# Side-chain replacements in a nanobody against an MmcQ/YjbR family protein

The target was an MmcQ/YjbR family DNA-binding protein from Acidobacteriaceae.

Target sequence: MDAERARAFLLKMPHVVETLQWGNNLVFWVGDKAIGGKMFVLIDLDRGDKAIVSYAAGPERYGELLELDGLIPAPYMARIFWVAAGHWGAHKDSDWERELTAAYELTMRKLPPKVVRVLALPAAERKRVVAAARKAAKAKR

Starting nanobody, numbered sequentially along the chain: QVQLVETGGGLVQPGGSLRLSCTASGFTFSLYLMTWYRQAPGKQRELVAVIYGDGSRTNYTDSVRGRFTISRDNTKNMVYLQMNSLKPEDTAVYYCNVDSRDSWGQGTQVTVSS

Predicted complex (target, then binder):
């Protein structure tokens, strides 16, 4: 696994939005940020010393995952049960796909009902709602 | 190629029940929100129910809450809508949908007579 392959895998999942934030960090959301979507994966393209990829593990699996070699509490996100890996060798490719999918599913379950109702709209209407939300957010900045 | 096929509609008396089924193919079913919509003559298509990919949570429009139940079987790629206590206002063509696609199938007609 590497950053390019992980990115390609993540973007195939429904309603995944990618942003570039905090310098050179790829942040992946379930649902657009402007409608209240939630982050579930962060990839540090500058290859940080301790965490190159962080993901939502959840309270049930957080402790077990931290027992594995190469996994640590995610910087700044440990209190919300995120883990991080310092290298892609912390999991083999099939395990990475399983872990990133679990992070997606966990995060989908946490979405507020109002966000889910936007995601369930027909595509043309959803696009209009998201565009309006993005304009409103930009106007407040 | 995503395909969605709705079945189970029919003519039923007020107070009756129907169970709609939706067979899905062409995608990783368990990742996707699945929805039921309905469209009555001369009205816009409206959301009826949503079920999360793992089936853990559901949501309903107010007019059907407590009467309709959405469920899914991820091993069979099926979504269901159990409709109880049917009313004439429930008369519509019912559609299932995935990922809120712009393309819709034929739907299944539910008619609740007088």
């Amino acid at each position: 696994m590497d950053a390019e392959r992980a990115r390609a895998f993540l973007l195939k999942m429904p309603h995944v939005v990618e942003t570039l934030q905090w310098g050179n960090n790829l942040v992946f959301w379930v649902g657009d940020k402007a409608i209240g979507g939630k982050m579930f994966v962060l990839i540090d393209l500058d290859r940080g010393d301790k965490a190159i990829v962080s993901y939502a593990a959840g309270p049930e699996r957080y402790g077990e995952l931290l027992e594995l070699d190469g996994l640590i509490p995610a910087p700044y996100m440990a209190r919300i049960f995120w883990v991080a890996a310092g290298h892609w060798g912390a999991h083999k490719d099939s395990d990475w796909e399983r872990e990133l999918t679990a992070a997606y599913e966990l995060t989908m379950r946490k979405l507020p009902p109002k966000v889910v109702r936007v995601l369930a709209l027909p595509a043309a209407e959803r696009k209009r709602v998201v565009a309006a939300a993005r304009k409103a957010a930009k106007a407040k900045r | 190629q995503v395909q969605l096929v709705e079945t189970g509609g029919g003519l039923v008396q007020p107070g009756g029940s129907l169970r709609l089924s939706c067979t899905a193919s062409g995608f990783t079913f368990s990742l996707y929100l699945m929805t039921w919509y309905r469209q009555a003559p001369g009205k816009q298509r409206e959301l009826v129910a949503v079920i999360y990919g793992d089936g853990s949570r559901t949501n309903y429009t107010d007019s059907v809450r407590g009467r309709f139940t959405i469920s899914r079987d991820n091993t069979k790629n099926m979504v269901y809508l159990q409709m109880n206590s049917l009313k004439p206002e429930d008369t519509a063509v019912y559609y299932c949908n995935v990922d809120s696609r712009d393309s819709w199938g034929q739907g299944t007609q539910v008619t609740v007579s007088s």

All structures and outcomes below were computed rather than measured, and real binding may differ.

## Arg57→Val

Checked in silico, Arg57→Val looked like a downgrade. The nanobody's Arg57, in CDR2, had donated a hydrogen bond to the backbone of target Arg109. Valine's short hydrocarbon side chain cannot do this, which may explain the decline, although the mutant could not be placed reliably on the target.

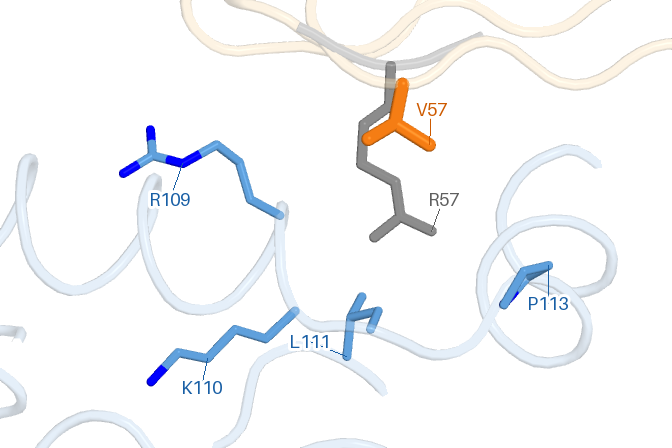
Arg57→Val laid onto the earlier pose near target Arg109, Lys110, Leu111 and Pro113, with the old side chain gray, the new one orange and target residues blue. These views use one predicted model apiece and draw its polar contacts as dashes; the text goes by what most predictions agree on, which may be fewer bonds.

## Asp54→Thr

If Asp54→Thr were made, binding would probably be compromised, according to the prediction. Asp54 in CDR2 had rested against target Arg109 and formed a salt bridge with it. The mutant's position was uncertain, but losing the negative charge opposite that arginine was a likely cost.

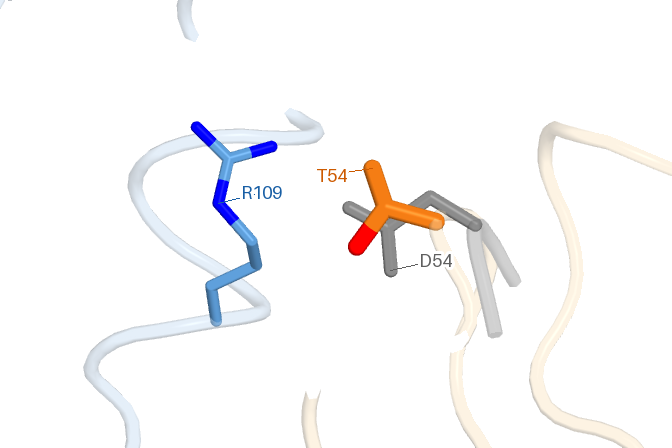
Asp54→Thr beside target Arg109.

## Tyr32→Phe, Asn59→His and Asp99→Gln

The mutant combining Tyr32→Phe, Asn59→His and Asp99→Gln was compared with the running best, and its predicted binding was judged worse. Tyr32 in CDR1 had lain against target Pro14, Asn59 in CDR2 had grazed target Pro113 and Arg117, and Asp99 in CDR3 had hydrogen-bonded to target His15. No dependable complex emerged, and no single replacement could be blamed.

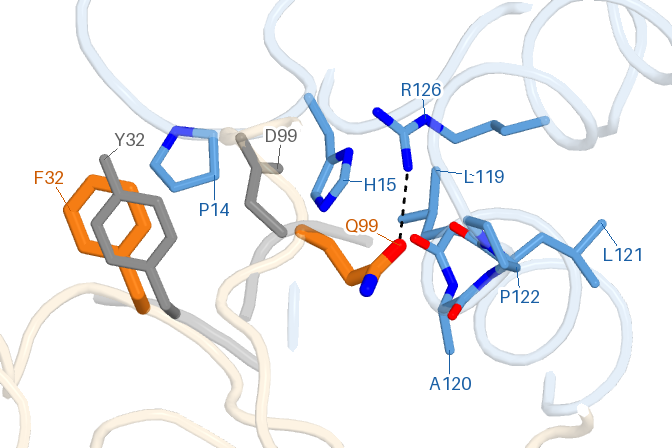
Asp99→Gln and Tyr32→Phe with target Pro14, His15, Leu119 to Pro122 and Arg126.

## Asn59→Gln

Tested in silico, Asn59→Gln looked like a large upgrade. Where asparagine had only brushed the target helix bearing Pro113 and Arg117, glutamine settled against the proline and hydrogen-bonded to the arginine. The nanobody's Leu33 also gained contact with target Leu119. One extra methylene apparently brought the same amide group within useful reach. This mutant became the running best.

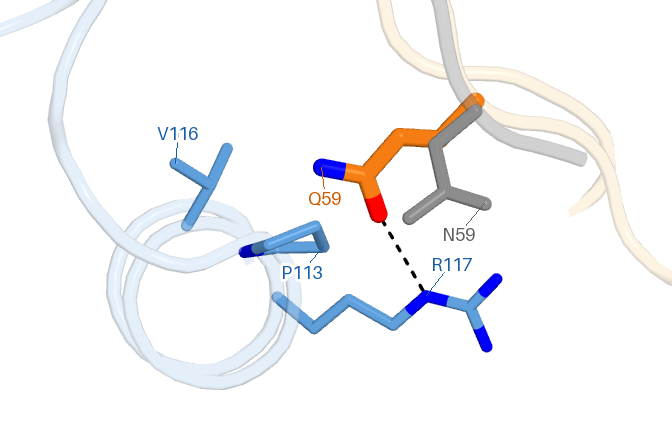
Asn59→Gln beside target Pro113, Val116 and Arg117.

## Gln59→Asp

With Gln59→Asp, the model expected binding to be weakened. Aspartate formed a salt bridge with target Arg117 but gave up the contact with Pro113. Elsewhere, the nanobody's Leu31 reached target Met13 and Glu105, and its Ser100 bonded to the backbone of target Leu119. These gains seemingly could not make up for a shorter side chain that engaged the arginine alone.

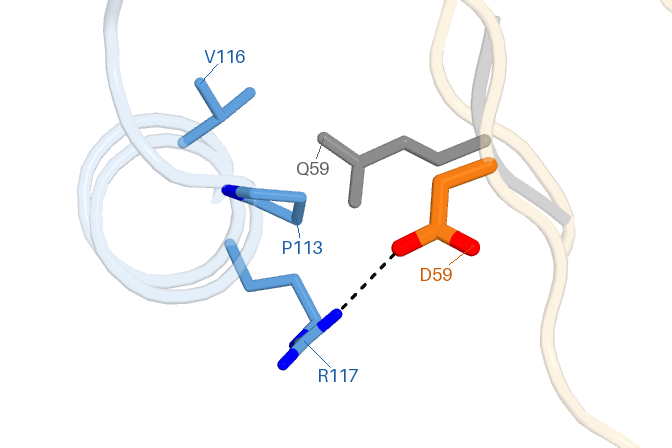
Gln59→Asp beside target Pro113, Val116 and Arg117.

## Ser30→Arg

Set against the running best, the Ser30→Arg mutant was judged about equivalent in predicted binding. Ser30 in CDR1 had made no lasting contact, whereas arginine formed a salt bridge with Glu105 on a target helix. Exposed ion pairs often repay little more than the cost of shedding water and ordering a flexible side chain, which may have applied here. The replacement was not kept.

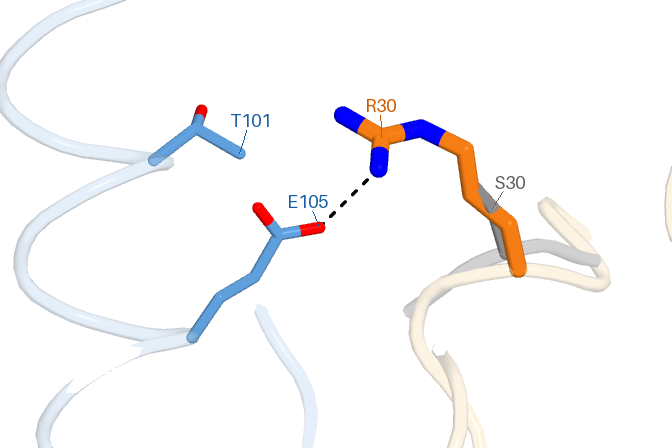
Ser30→Arg near target Thr101 and Glu105.

## Arg57→Ser

In silico, Arg57→Ser appeared to be a large downgrade. The hydrogen bond to the backbone of target Arg109 disappeared, and serine found no stable partner. The nanobody's Gln59 also lost its bond to target Arg117. Together with the valine result, this suggested that position 57 needed reach as well as a hydrogen-bond donor.

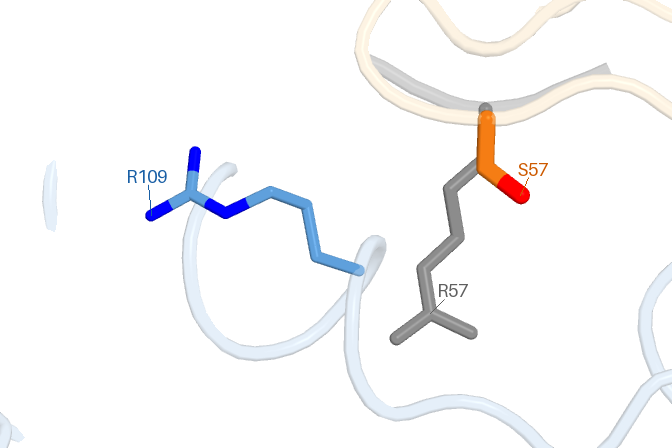
Arg57→Ser near target Arg109.

## Leu33→Trp, Tyr52→Phe and Gln59→Leu

Were Leu33→Trp, Tyr52→Phe and Gln59→Leu made together, modelled binding would probably be severely compromised. Leu33 in CDR1 had nestled against target Met108, Val116 and Leu119, and Tyr52 in CDR2 against Met108, Arg109 and Val116. The mutant had no trustworthy placement. Tryptophan may have crowded this hydrophobic patch, but the loss of the tyrosine hydroxyl or of Gln59's bond to target Arg117 could also have contributed.

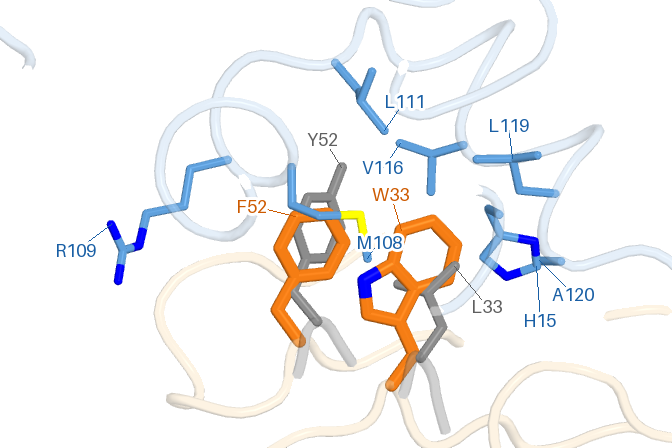
Leu33→Trp and Tyr52→Phe among target residues including Met108, Arg109, Val116 and Leu119.

## Ser56→Glu, Arg57→His and Ser100→Met

The mutant carrying Ser56→Glu, Arg57→His and Ser100→Met was judged worse than the running best in computed binding. Both Ser56 and Arg57 had touched target Arg109, and neither successor held any contact. In CDR3, Ser100 had only skimmed target His15, Ala123 and Arg126. Methionine instead lay against Met108, Val116, Leu119 and Ala120, while its backbone bonded to His15.

The nanobody also shifted. Its framework residues Tyr37 and Leu47 gained contact with target Ala120, and Gln44 with Pro122, while CDR1 let go of target Pro14 and Leu119. The new hydrophobic contacts thus came at the expense of established ones, though the three replacements could not be separated.

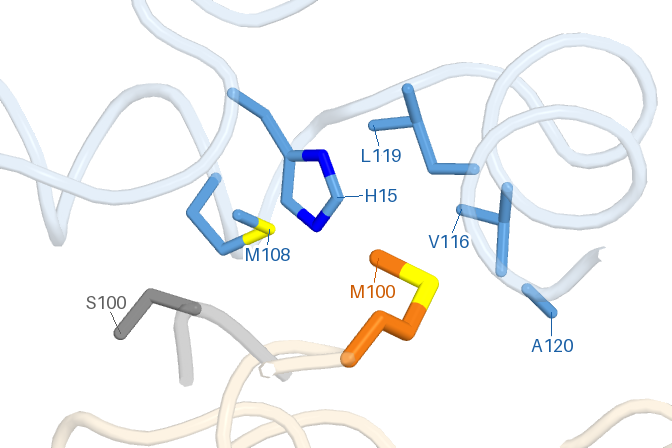
Ser100→Met with target His15, Met108, Val116, Leu119 and Ala120, the earlier binder laid onto the new pose.

## Gln59→Met

Checked computationally, Gln59→Met looked like a step down. Methionine covered target Pro113, Val116 and Arg117, but the hydrogen bond to the arginine was gone. Aspartate had offered polarity without length, and methionine offered length without an amide, so the site appeared to want both.

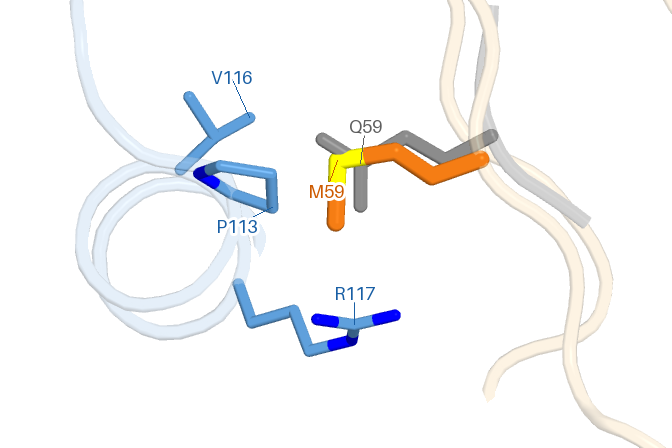
Gln59→Met beside target Pro113, Val116 and Arg117.

## Tyr52→Arg

If Tyr52→Arg were introduced, binding would be expected to suffer. Arginine hydrogen-bonded to the backbone of target Met108, Arg109 and Leu111 and still touched Val116, but the ring's packing against Met108 and Arg109 was lost. The nanobody's Gln59 also released target Arg117, although an unfavorable approach between that arginine and the nanobody's Arg65 was relieved. A broad aromatic face probably suited this partly hydrophobic surface better than another positive charge.

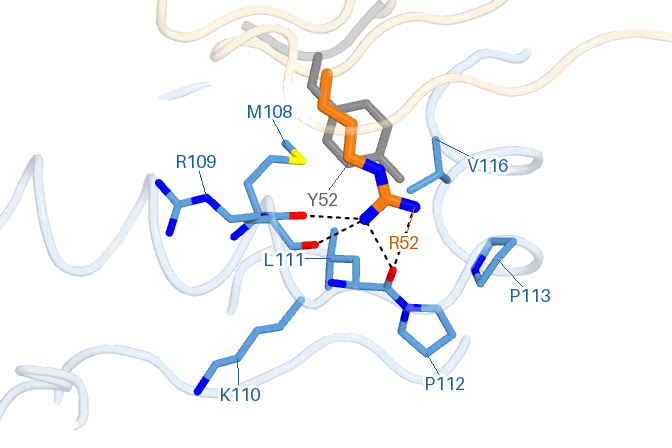
Tyr52→Arg beside target Met108 to Pro113 and Val116.

## Asp99→Ser

When the Asp99→Ser mutant was weighed against the running best, its predicted binding was judged better. Aspartate had leaned on target His15 and hydrogen-bonded to it. Serine instead bonded to the backbone of target Leu119 and touched Ala120, keeping the bond from its own backbone to target Arg126. The nanobody's Leu31, Asp54 and Ser100 gained contact with target Glu105, Arg109 and His15, respectively.

A small hydroxyl can donate to a backbone carbonyl, which a carboxylate cannot, and this may have favored serine. The mutant became the running best, carrying Gln59 and Ser99.

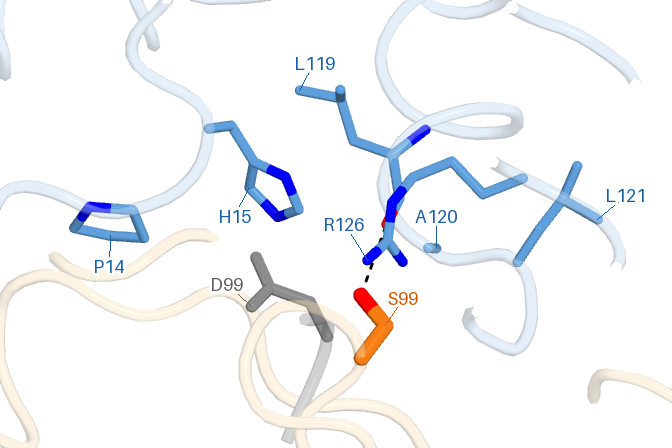
Asp99→Ser with target Pro14, His15, Leu119 to Leu121 and Arg126.

## Ser30→Arg, Leu33→Ile and Arg57→Val

Examined in silico, Ser30→Arg, Leu33→Ile and Arg57→Val together looked like a large downgrade. Arg30 again paired with target Glu105, and Ile33 retained leucine's partners, target Met108, Val116 and Leu119. Val57, however, lost both the packing and the backbone bond to target Arg109. It was the leading suspect, since that replacement had already fared poorly alone.

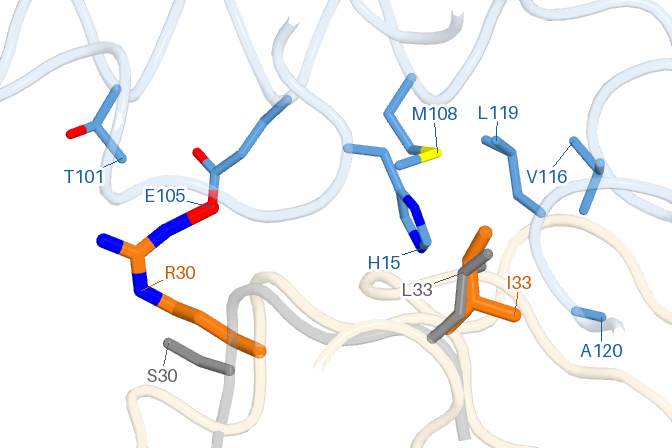
Leu33→Ile and Ser30→Arg with target residues including Glu105, Met108, Val116 and Leu119.

## Thr35→Met, Ser56→Tyr and Gln59→Phe

If Thr35→Met, Ser56→Tyr and Gln59→Phe were combined, predicted binding would probably be greatly impaired. Thr35 in CDR1 had sat against target Ala120, and Ser56 had lightly touched Arg109. Gln59 had by now been contacting target Pro113 and Val116, with hydrogen bonds to the Pro113 backbone and to Arg117. All three side chains grew and the amide was lost, but the model could not position the mutant with any certainty, leaving the cause unresolved.

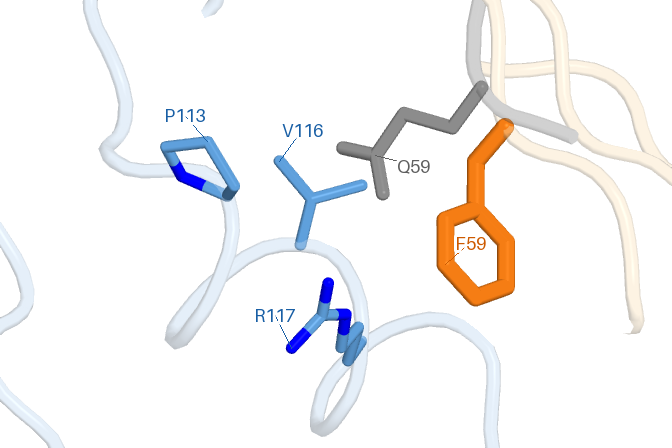
Gln59→Phe near target Pro113, Val116 and Arg117.

## Gln59→Asp in the Ser99 background

The Gln59→Asp mutant was assessed against the running best, now containing Ser99, and its modelled binding was judged worse. The salt bridge with target Arg117 formed again, at the cost of the Pro113 backbone bond and the packing against Pro113 and Val116. In both backgrounds, charge pairing seemed a poor substitute for glutamine's broader fit.

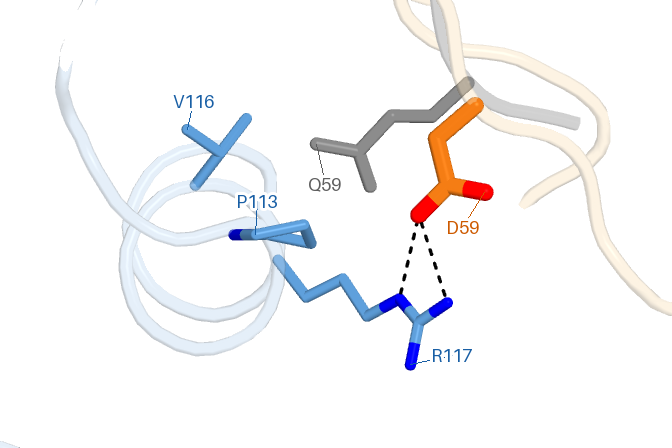
Gln59→Asp in the Ser99 background, beside target Pro113, Val116 and Arg117.

## Val50→Trp, Arg57→Phe and Asp102→Asn

In the computation, Val50→Trp, Arg57→Phe and Asp102→Asn together looked like a large step down. Val50 in CDR2 had touched target Ala120, and Asp102 in CDR3 had touched target Ala123. No credible arrangement was found for the mutant. Phenylalanine could not supply Arg57's bond to the backbone of target Arg109, and tryptophan may have been too bulky, but none of the three was tested alone.

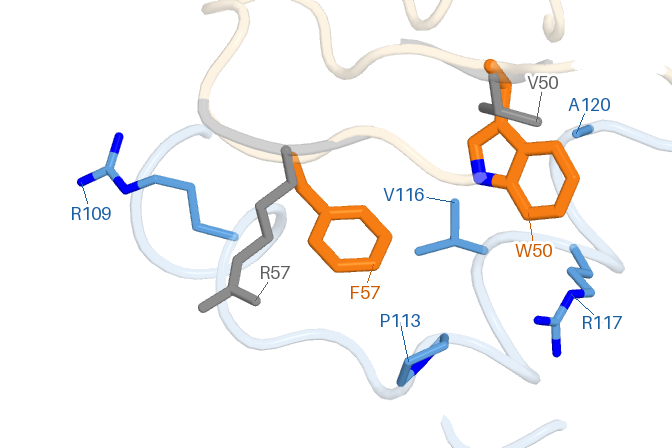
Val50→Trp and Arg57→Phe laid onto the earlier pose, with target Arg109, Pro113, Val116, Arg117 and Ala120.

## Ser30→Arg, Leu33→Ile and Ser100→Gly

Were Ser30→Arg, Leu33→Ile and Ser100→Gly made together, binding would be expected to improve. Arg30 bridged to target Glu105, and Ile33 kept the contacts with Met108, Val116 and Leu119. Ser100 had pressed against target Pro14 and His15, whereas glycine only grazed His15 and Arg126. The nanobody's Tyr52 and Arg57 both gained hydrogen bonds to the backbone of target Leu111, and its Leu31 reached Met13. Ser99 lost its contacts with target Ala120 and Arg126.

Glycine may have let CDR3 relax and the other loops seat more closely, but no mutant isolated its effect. The result did strengthen the case against Val57 in the earlier mutant that shared Arg30 and Ile33. All three replacements were kept.

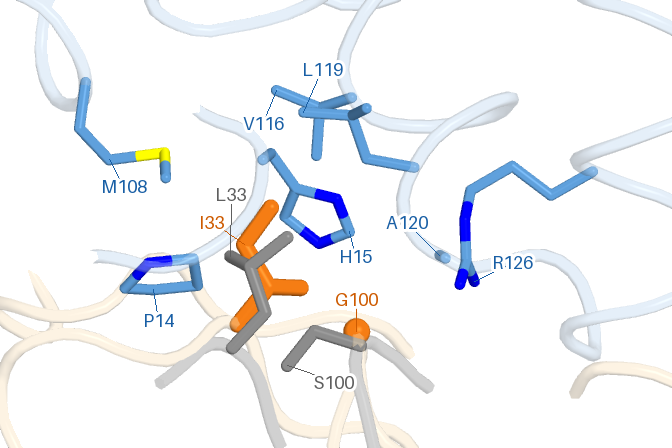
Leu33→Ile and Ser100→Gly with target Pro14, His15, Met108, Val116, Leu119, Ala120 and Arg126.

## The resulting design

The best design overall carried Ser30→Arg, Leu33→Ile, Asn59→Gln, Asp99→Ser and Ser100→Gly. It was predicted to bind far better than the starting nanobody, and its interface was modelled with confidence.

Final sequence: QVQLVETGGGLVQPGGSLRLSCTASGFTFRLYIMTWYRQAPGKQRELVAVIYGDGSRTQYTDSVRGRFTISRDNTKNMVYLQMNSLKPEDTAVYYCNVSGRDSWGQGTQVTVSS

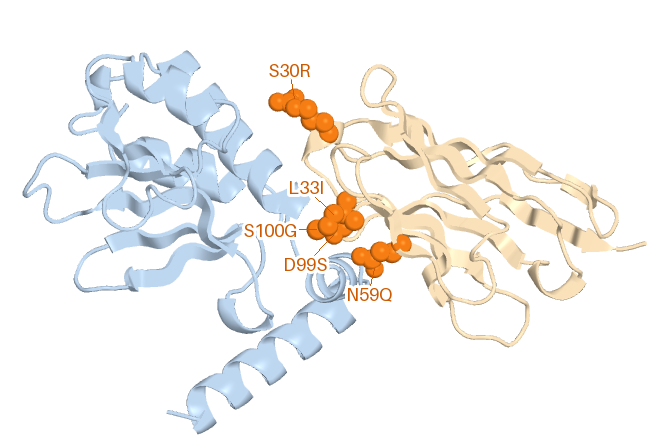
The whole final complex, with the target pale blue, the binder pale orange and side chains that differ from the start as orange spheres.

## What the predictions favored

The predictions favored a hydrophobic center with polar groups of the right reach around it. The binder's Ile33, or leucine before it, covered target Met108, Val116 and Leu119, with aromatic Tyr52 alongside. Compact Thr35 and Val50 met target Ala120. Leu31 and Tyr32 rested on target Pro14, and framework Tyr37 and Trp104 on Pro122, although these contacts were never tested singly.

The clearest polar preferences lay in CDR2: aspartate at 54 opposite target Arg109, arginine at 57 to reach the backbone of Arg109 and Leu111, and glutamine at 59 beside Pro113 and Arg117. In CDR3, serine was favored over aspartate at 99, near target His15 and Leu119. Glycine at 100 and arginine at 30 helped only as part of a combination, if at all.

The predictions argued against giving up Arg57, neutralizing Asp54, exchanging Tyr52 for arginine, or making position 59 shorter or nonpolar. More tentatively, they disfavored bulky residues at 33, 35, 50 and 100. A new salt bridge or extra hydrogen bonds did not improve predicted binding when they displaced a side chain that already fitted the target well.